A lone tyrosine stands among the residues of our site, keeping company with hydrophobic side chains and a mix of acids and bases. The site is almost entirely helical and belongs to a bacterial hemerythrin-like domain-containing protein. Against it we have an 84-residue minibinder. Every structure and outcome we discuss comes from computation, and none has been measured in an experiment.

Here is the target: MITFEEINHHNHKILERINIISYMIKDRTICDSDVTCDLFFDLMDRIKNQMDVEERELYRDMLTHSDSSIKTTADNFLSGAAEIRRVYKHYMKRWCHNKNLRIKNHEEFVQETDDFLDLIQLRIIDKTEKFYPAVRSVYGEKMAA

And here is the starting binder: EDERRRLEDIEEELEQLIEAIERATEAIRERFLEEAKNSDDPGAREDYIRTLRIAEELFADLLERREARLFREFDDDDDDDDDD

The two are predicted to dock like this:
């Protein structure tokens, strides 16, 4: 089972990459570079993997918990997770093909990428303030290691 | 000979990545320097220095992982040469 230290580490790596990629994509020449491509797909993989791990490991016991406050929190965040995954899939379908970026319009790419990455940042903040405290109350001992 | 050509291809790919990293680092440094010149906030300068260090660390990690992947694939291709 994933630990809180691992969750924090993974989210921290996502946030660092968001910050850096946001600068790199604004310059068209840097945006087209191999290093931007590598960082971009590293970031997207980390976002997806974190969603996959959390959905696989955190929700079941919360959704069936006797405390209605915990169930409501889990319900709300699971609904949000589904929405984030839908947005992720739509974004990747528009801008990515065979692990390459397809940037027909750089200005549109920058705007949509900024919007998507802002959504991810807000999601991480929301989880940190509301979701993970509830997760800690359910799994505390199992995830402390 | 085929092995030498494959190693040369790996070296060329790594060199291209290193050059891209150098260009990206310089572009990031130039943008941060410009932002620092336009800011009256001393905290902004500290933030940009930390951000540049993070970027350099990320790029070093990307290069290391690309190198490990390329040499792992090189070894795997040797194992596959025995197929029909």

The binder's first helix lies along the target's Tyr23, Met24, Ile30, Asp34 and Val35. Its second helix covers the target's Ile20 and Leu39 and forms salt bridges with Arg17, Asp38 and Asp42. We compare each variant with the baseline, the best design up to that point, beginning with this one.

## Mutations on both helices

With I28D/R31M/F59V/R66T, the binder is predicted to bind far less readily, and no reliable complex emerges. In the baseline, binder Ile28 and Phe59 both touch the target's Met24, Arg31 rests against its Tyr23, and Arg66 pairs with its Asp38. Putting an acid beside methionine while shrinking the phenylalanine plausibly undermines the hydrophobic contact, but we cannot single out a mutation.

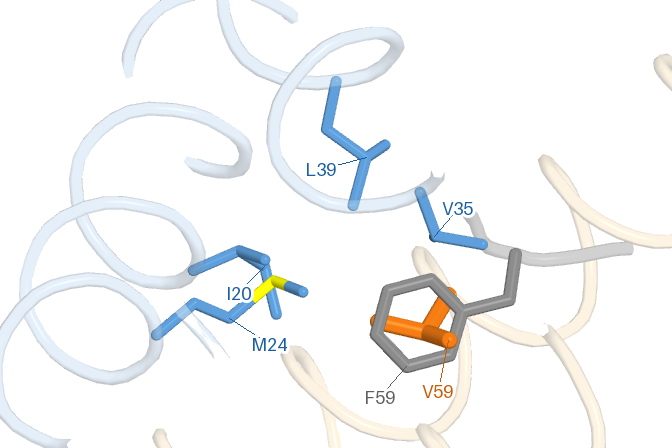
F59V is shown with target Ile20, Met24, Val35 and Leu39, with the old side chain in gray, the new in orange and the target's residues in blue. Each close-up shows one of several predicted models, with close polar atoms joined by dashes; the text follows the consensus of the predictions, so the two can differ.

## Proline at position 31

R31P renders the binder neither more nor less potent in the prediction. Binder Arg31 lies against the target's Tyr23, which proline only grazes. Proline also tends to disturb helices, so the tolerance suggests that this contact contributes little.

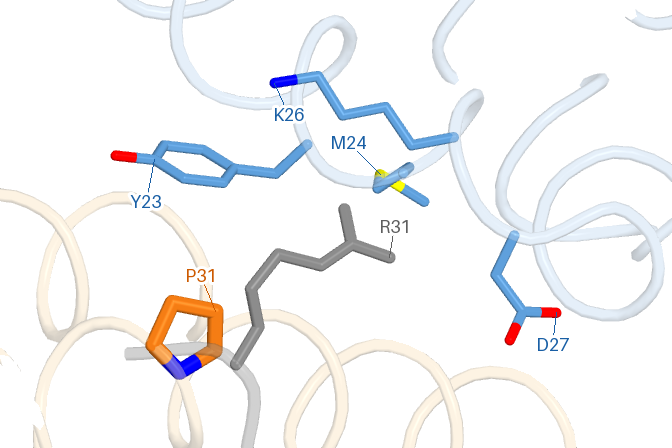
R31P is shown with target Tyr23, Met24, Lys26 and Asp27.

## Aromatics at positions 35 and 55

The I28L/E35Y/A55W/R65S variant is a far weaker predicted binder than the baseline, with no trustworthy placement on the target. Binder Ala55 sits against the target's Ile20, where tryptophan may be too bulky. But the variant also removes Arg65's salt bridge to target Asp42 and alters the residues touching target Tyr23 and Met24, so the cause stays open.

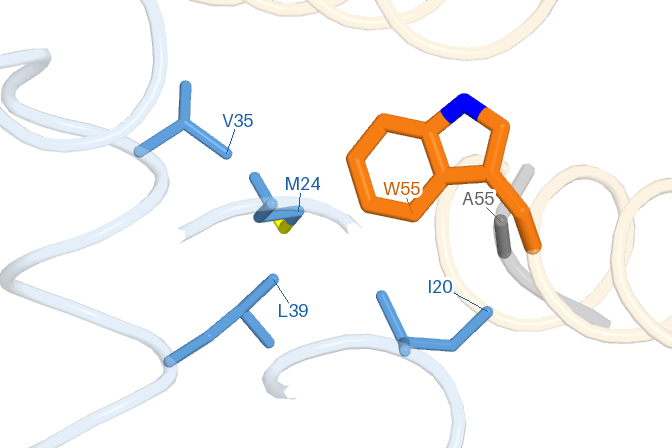
A55W is shown with target Ile20, Met24, Val35 and Leu39.

## Tyrosine at position 17

L17Y leaves us with a far stronger predicted binder. The original leucine contacts the target's Asp34 and Val35. Tyrosine keeps both, reaches the target's Asp38 and forms a hydrogen bond with it. The chemistry seems well matched, with a ring for the valine and a hydroxyl for the carboxylate. The gain comes even though binder Glu13 now lies near the like-charged target Asp34. This variant becomes the baseline.

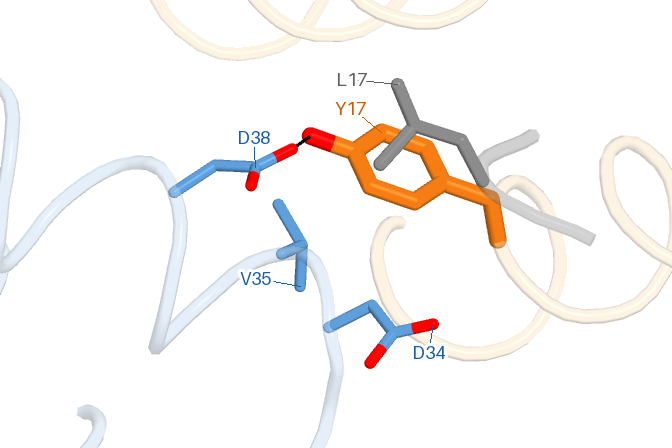
L17Y is shown with target Asp34, Val35 and Asp38.

## Glutamate at position 76

With D76E, the binder is expected to bind as before. We exchange one acid for another late in the second helix, and neither makes lasting contact with the target.

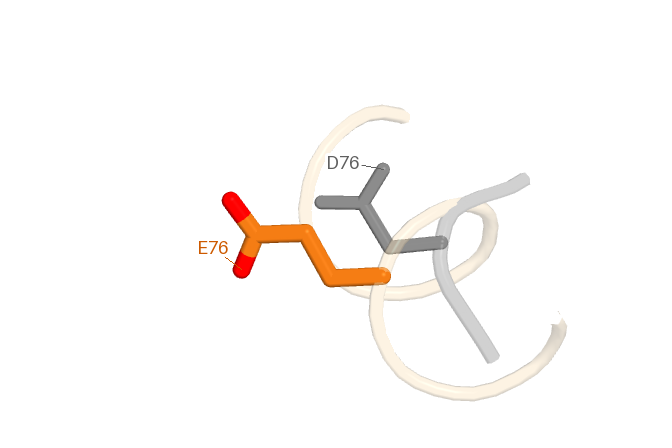
D76E is shown, with no target residue near enough to draw.

## Histidine at position 17

Y17H renders the binder less potent in the prediction. Histidine still touches the target's Asp34 and Val35, but loses all contact with Asp38, including the hydrogen bond. Binder Leu58 also loses the target's Ile20. A polar ring is apparently not enough, and tyrosine's longer reach probably matters.

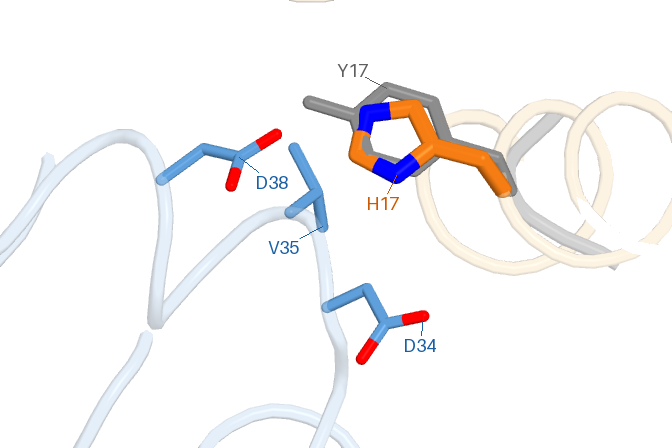
Y17H is shown with target Asp34, Val35 and Asp38.

## Positions 20, 27, 59 and 66

The A20L/A27M/F59Y/R66L variant is a far weaker predicted binder than the baseline. On the first helix, the larger side chains add contacts: Leu20 with the target's Ser33 and Val35, and Met27 with its Tyr23, Met24, Asp27 and Ile30. But the binder shifts. Where its Phe59 touches target Ile20, Met24 and Val35, Tyr59 keeps only Met24, and Leu66 gives up the salt bridge to target Asp38. The added bulk or the new hydroxyl may displace the helices, though we cannot separate these effects.

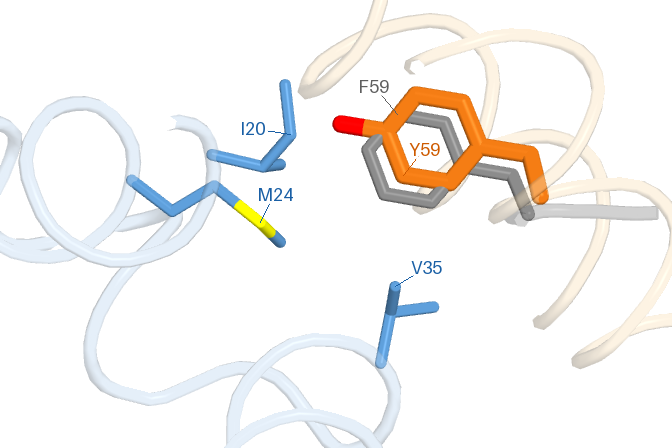
F59Y is shown with target Ile20, Met24 and Val35.

## Leucine at position 51

T51L leaves an equally good predicted binder. Binder Thr51 only brushes the target's Asn19, and leucine brushes Asn19 and Ile20. Elsewhere, binder Leu58 loses target Ile20, while binder Arg65 moves away from the like-charged target Arg46. Position 51 seems too peripheral for extra hydrophobic surface to help.

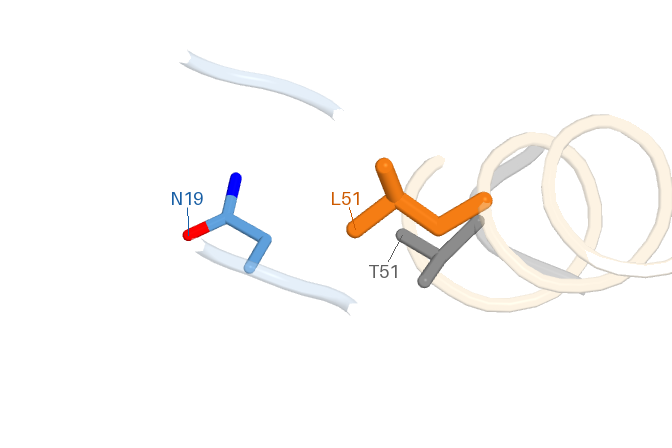
T51L is shown with target Asn19.

## Leucine at position 55

With A55L, predicted binding is much as before. Both alanine and leucine rest against the target's Ile20, and binder Ile28 picks up a contact with target Met24. There appears to be room for a medium side chain here, but no clear benefit.

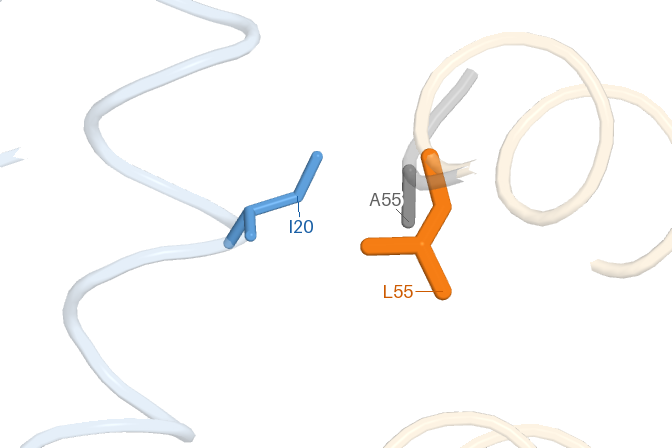
A55L is shown with target Ile20.

## Along the second helix

D47R/L52M/I54A/L58I renders the binder more potent in the prediction. Binder positions 47 and 52 make no sustained target contact, before or after. Ala54 retains the contact with target Glu16, and Ile58 adds Glu16 to the target Arg17, Ile20 and Leu39 that leucine already touches. Binder Ile28 also gains target Tyr23.

Positions 54 and 58 are a helical turn apart, so trimming one may let a branched side chain settle in at the other. That is an inference, and the credit belongs to the whole set. We carry all four mutations into the new baseline.

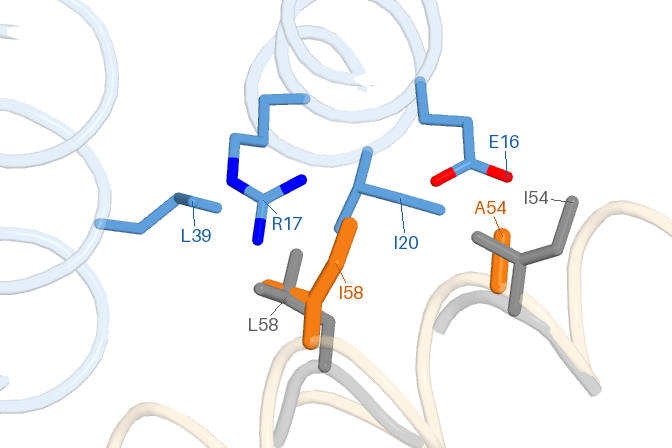
L58I and I54A are shown with target Glu16, Arg17, Ile20 and Leu39.

## Glutamate at position 58

The I58E variant is a weaker predicted binder than the baseline. Glutamate forms salt bridges with the target's Lys13 and Arg17, but it also sits near the target's Glu16 and loses isoleucine's contacts with Ile20 and Leu39. The new ion pairs apparently cannot repay the lost hydrophobic packing and the nearby like charge.

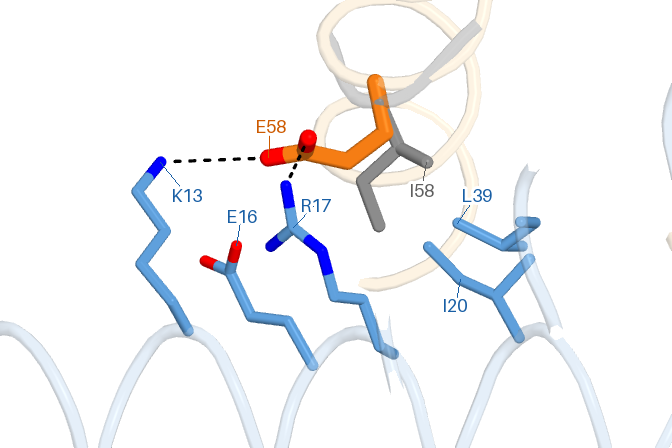
I58E is shown with target Lys13, Glu16, Arg17, Ile20 and Leu39.

## Leucine at position 28

I28L leaves predicted binding about level with the baseline. The side chain trades the target's Tyr23 for Ile20 and Met24. Meanwhile, binder Ile58 loses target Glu16 and Ile20, and binder Thr51 loses the hydrogen bond it makes to target Asn19 in this baseline. It looks as though the hydrophobic contacts are redistributed at little net cost.

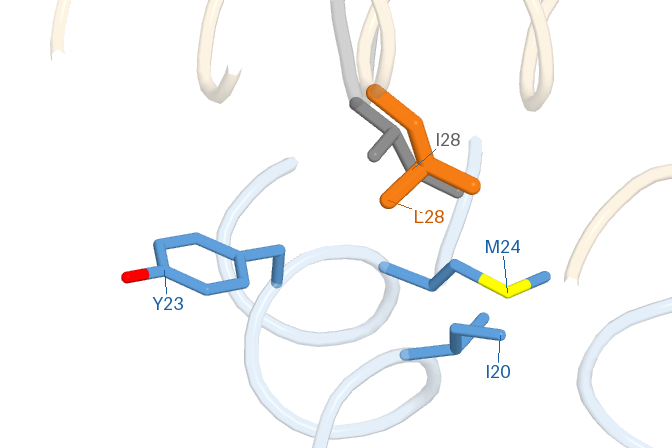
I28L is shown with target Ile20, Tyr23 and Met24.

## Arginine at position 16

With Q16R, the binder is expected to bind about as readily as before. Although this position adjoins the binder's Tyr17, neither glutamine nor arginine engages the target consistently, so the added charge seems to find no partner.

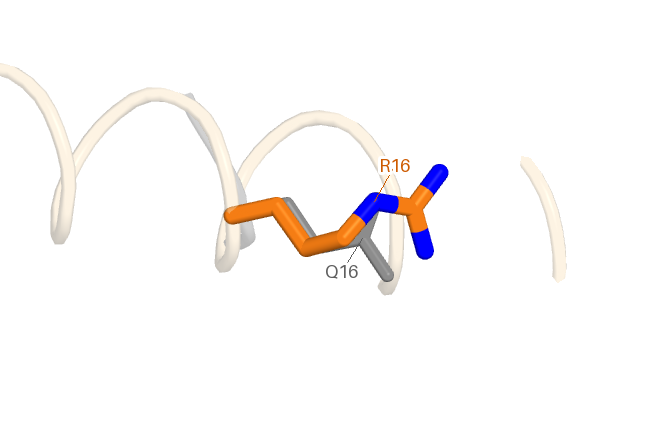
Q16R is shown, with no target residue near enough to draw.

## Polar side chains at 21, 28 and 62

I21S/I28Q/L62K/D83E renders the binder less potent in the prediction. Ser21 scarcely reaches the target's Val35, which isoleucine contacts well. Gln28 keeps target Tyr23 and adds a hydrogen bond to the backbone of target Ile20. Lys62 abandons leucine's contacts with target Asp38 and Leu39 for a salt bridge with Asp42, and comes near the target's positive Arg17. Position 83 stays clear of the interface.

Binder Phe32 also loses target Tyr23. Once more, polar bonds appear to be a poor exchange for hydrophobic contact, though the blame cannot be assigned to one mutation.

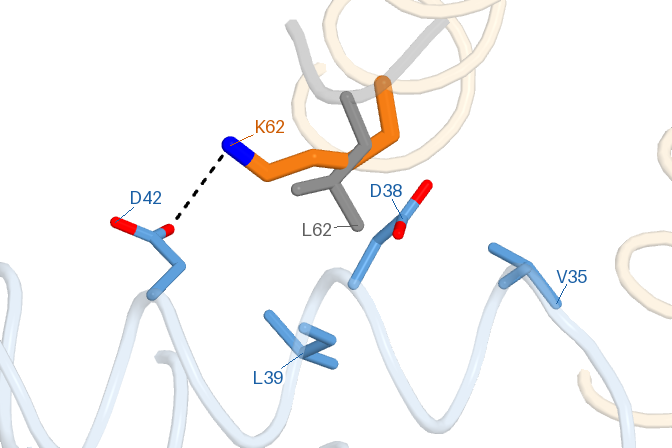
L62K is shown with target Val35, Asp38, Leu39 and Asp42.

## Positions 17, 24, 61 and 83

The Y17L/A24F/D61Y/D83W variant is a far weaker predicted binder than the baseline. Leu17 loses the hydrogen bond to target Asp38 and only skims Val35. Phe24 touches the target's Ile30, Ser33 and Val35 in place of alanine's partner, Met24. Position 61 remains marginal and position 83 out of contact, while binder Ile58 and Phe59 both lose target Ile20. Given our earlier variants at position 17, removing the tyrosine is a likely contributor, and the bulk of Phe24 may add to it.

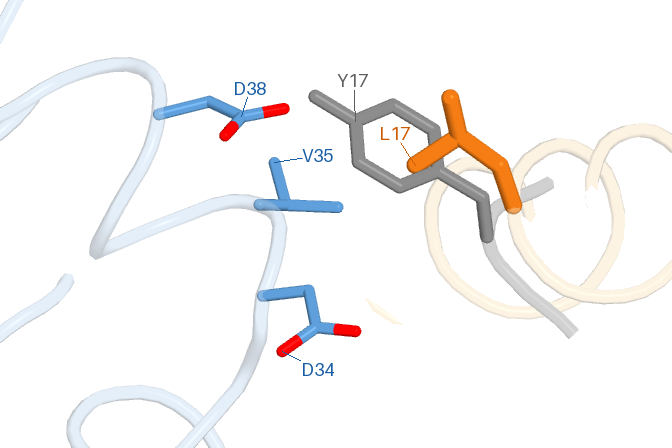
Y17L is shown with target Asp34, Val35 and Asp38.

## A charge reversal at position 66

I28V/E35D/R66E/D84T leaves an equally good predicted binder. Val28 holds target Tyr23 and gains Ile20, the shorter Asp35 loses glutamate's hydrogen bond to Tyr23, and position 84 stays away from the target. Glu66 replaces a salt bridge to target Asp38 with a like-charge encounter. The contacts do not readily explain why this is tolerated, though in the baseline binder Tyr17 and Arg69 also engage that aspartate and may suffice.

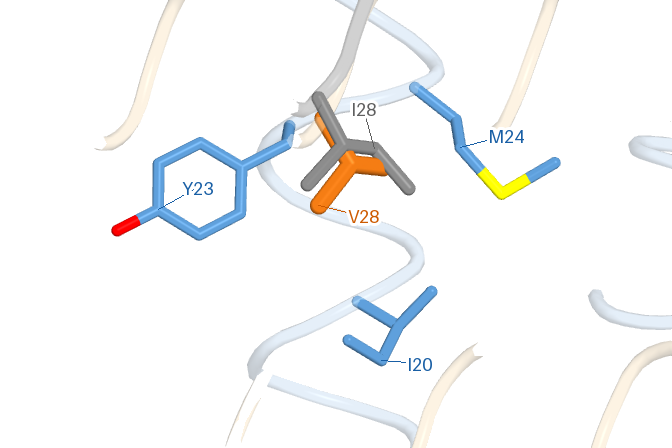
I28V is shown with target Ile20, Tyr23 and Met24.

## Positions 17, 35, 58 and 59

With Y17R/E35M/I58F/F59S, the binder is predicted to bind far less readily, and its position on the target becomes uncertain. These mutations replace the binder's hydrogen-bond partners for target Asp38 and Tyr23, along with Ile58 and Phe59, which together cover target Ile20, Met24, Val35 and Leu39. Arginine could in principle pair with Asp38, but with so much changed we cannot judge it separately.

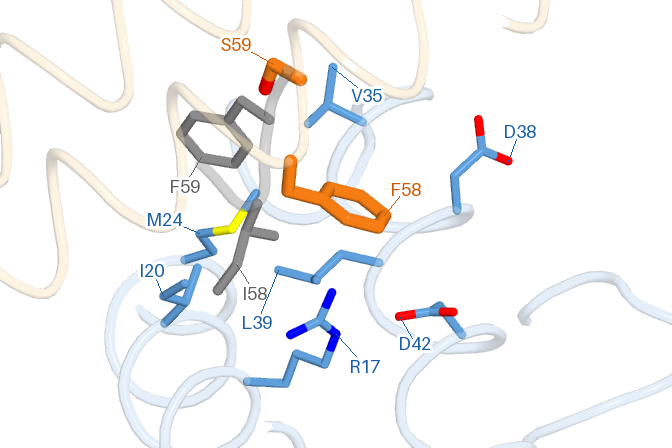
I58F and F59S are shown with target Arg17, Ile20, Met24, Val35, Asp38, Leu39 and Asp42.

## What this target wants

Our best design carries L17Y/D47R/L52M/I54A/L58I. It is predicted to bind far better than the starting binder, through a confidently modelled interface.

Here is its sequence: EDERRRLEDIEEELEQYIEAIERATEAIRERFLEEAKNSDDPGARERYIRTMRAAEEIFADLLERREARLFREFDDDDDDDDDD

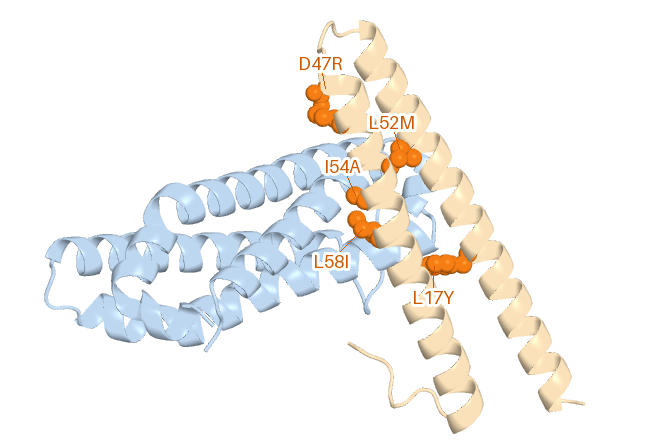
The final complex is shown with the target in pale blue, the binder in pale orange and the side chains that differ from the start as orange spheres.

Most clearly, the predictions favor tyrosine at binder position 17, where it can lie against the target's Val35 and hydrogen-bond to Asp38. Leucine and histidine both fall short.

They also favor hydrophobic cover for the target's Ile20, Met24, Val35 and Leu39, supplied by binder Ile21, Ile58, Phe59 and Leu62, with a small Ala54 beside Ile58. The evidence is direct at position 58, while the others change only in combinations. Beside the target's Tyr23, binder position 28 accepts isoleucine, leucine or, in combination, valine.

Binder Arg65, Arg66 and Arg69 complement the target's Asp42 and Asp38, although Arg66 appears replaceable. The substitutions tried singly at binder positions 16, 31, 51, 55 and 76 make little difference. Above all, the predictions argue against trading hydrophobic contact for charged or polar groups, even when new salt bridges form, and against adding several bulky side chains to the interface at once.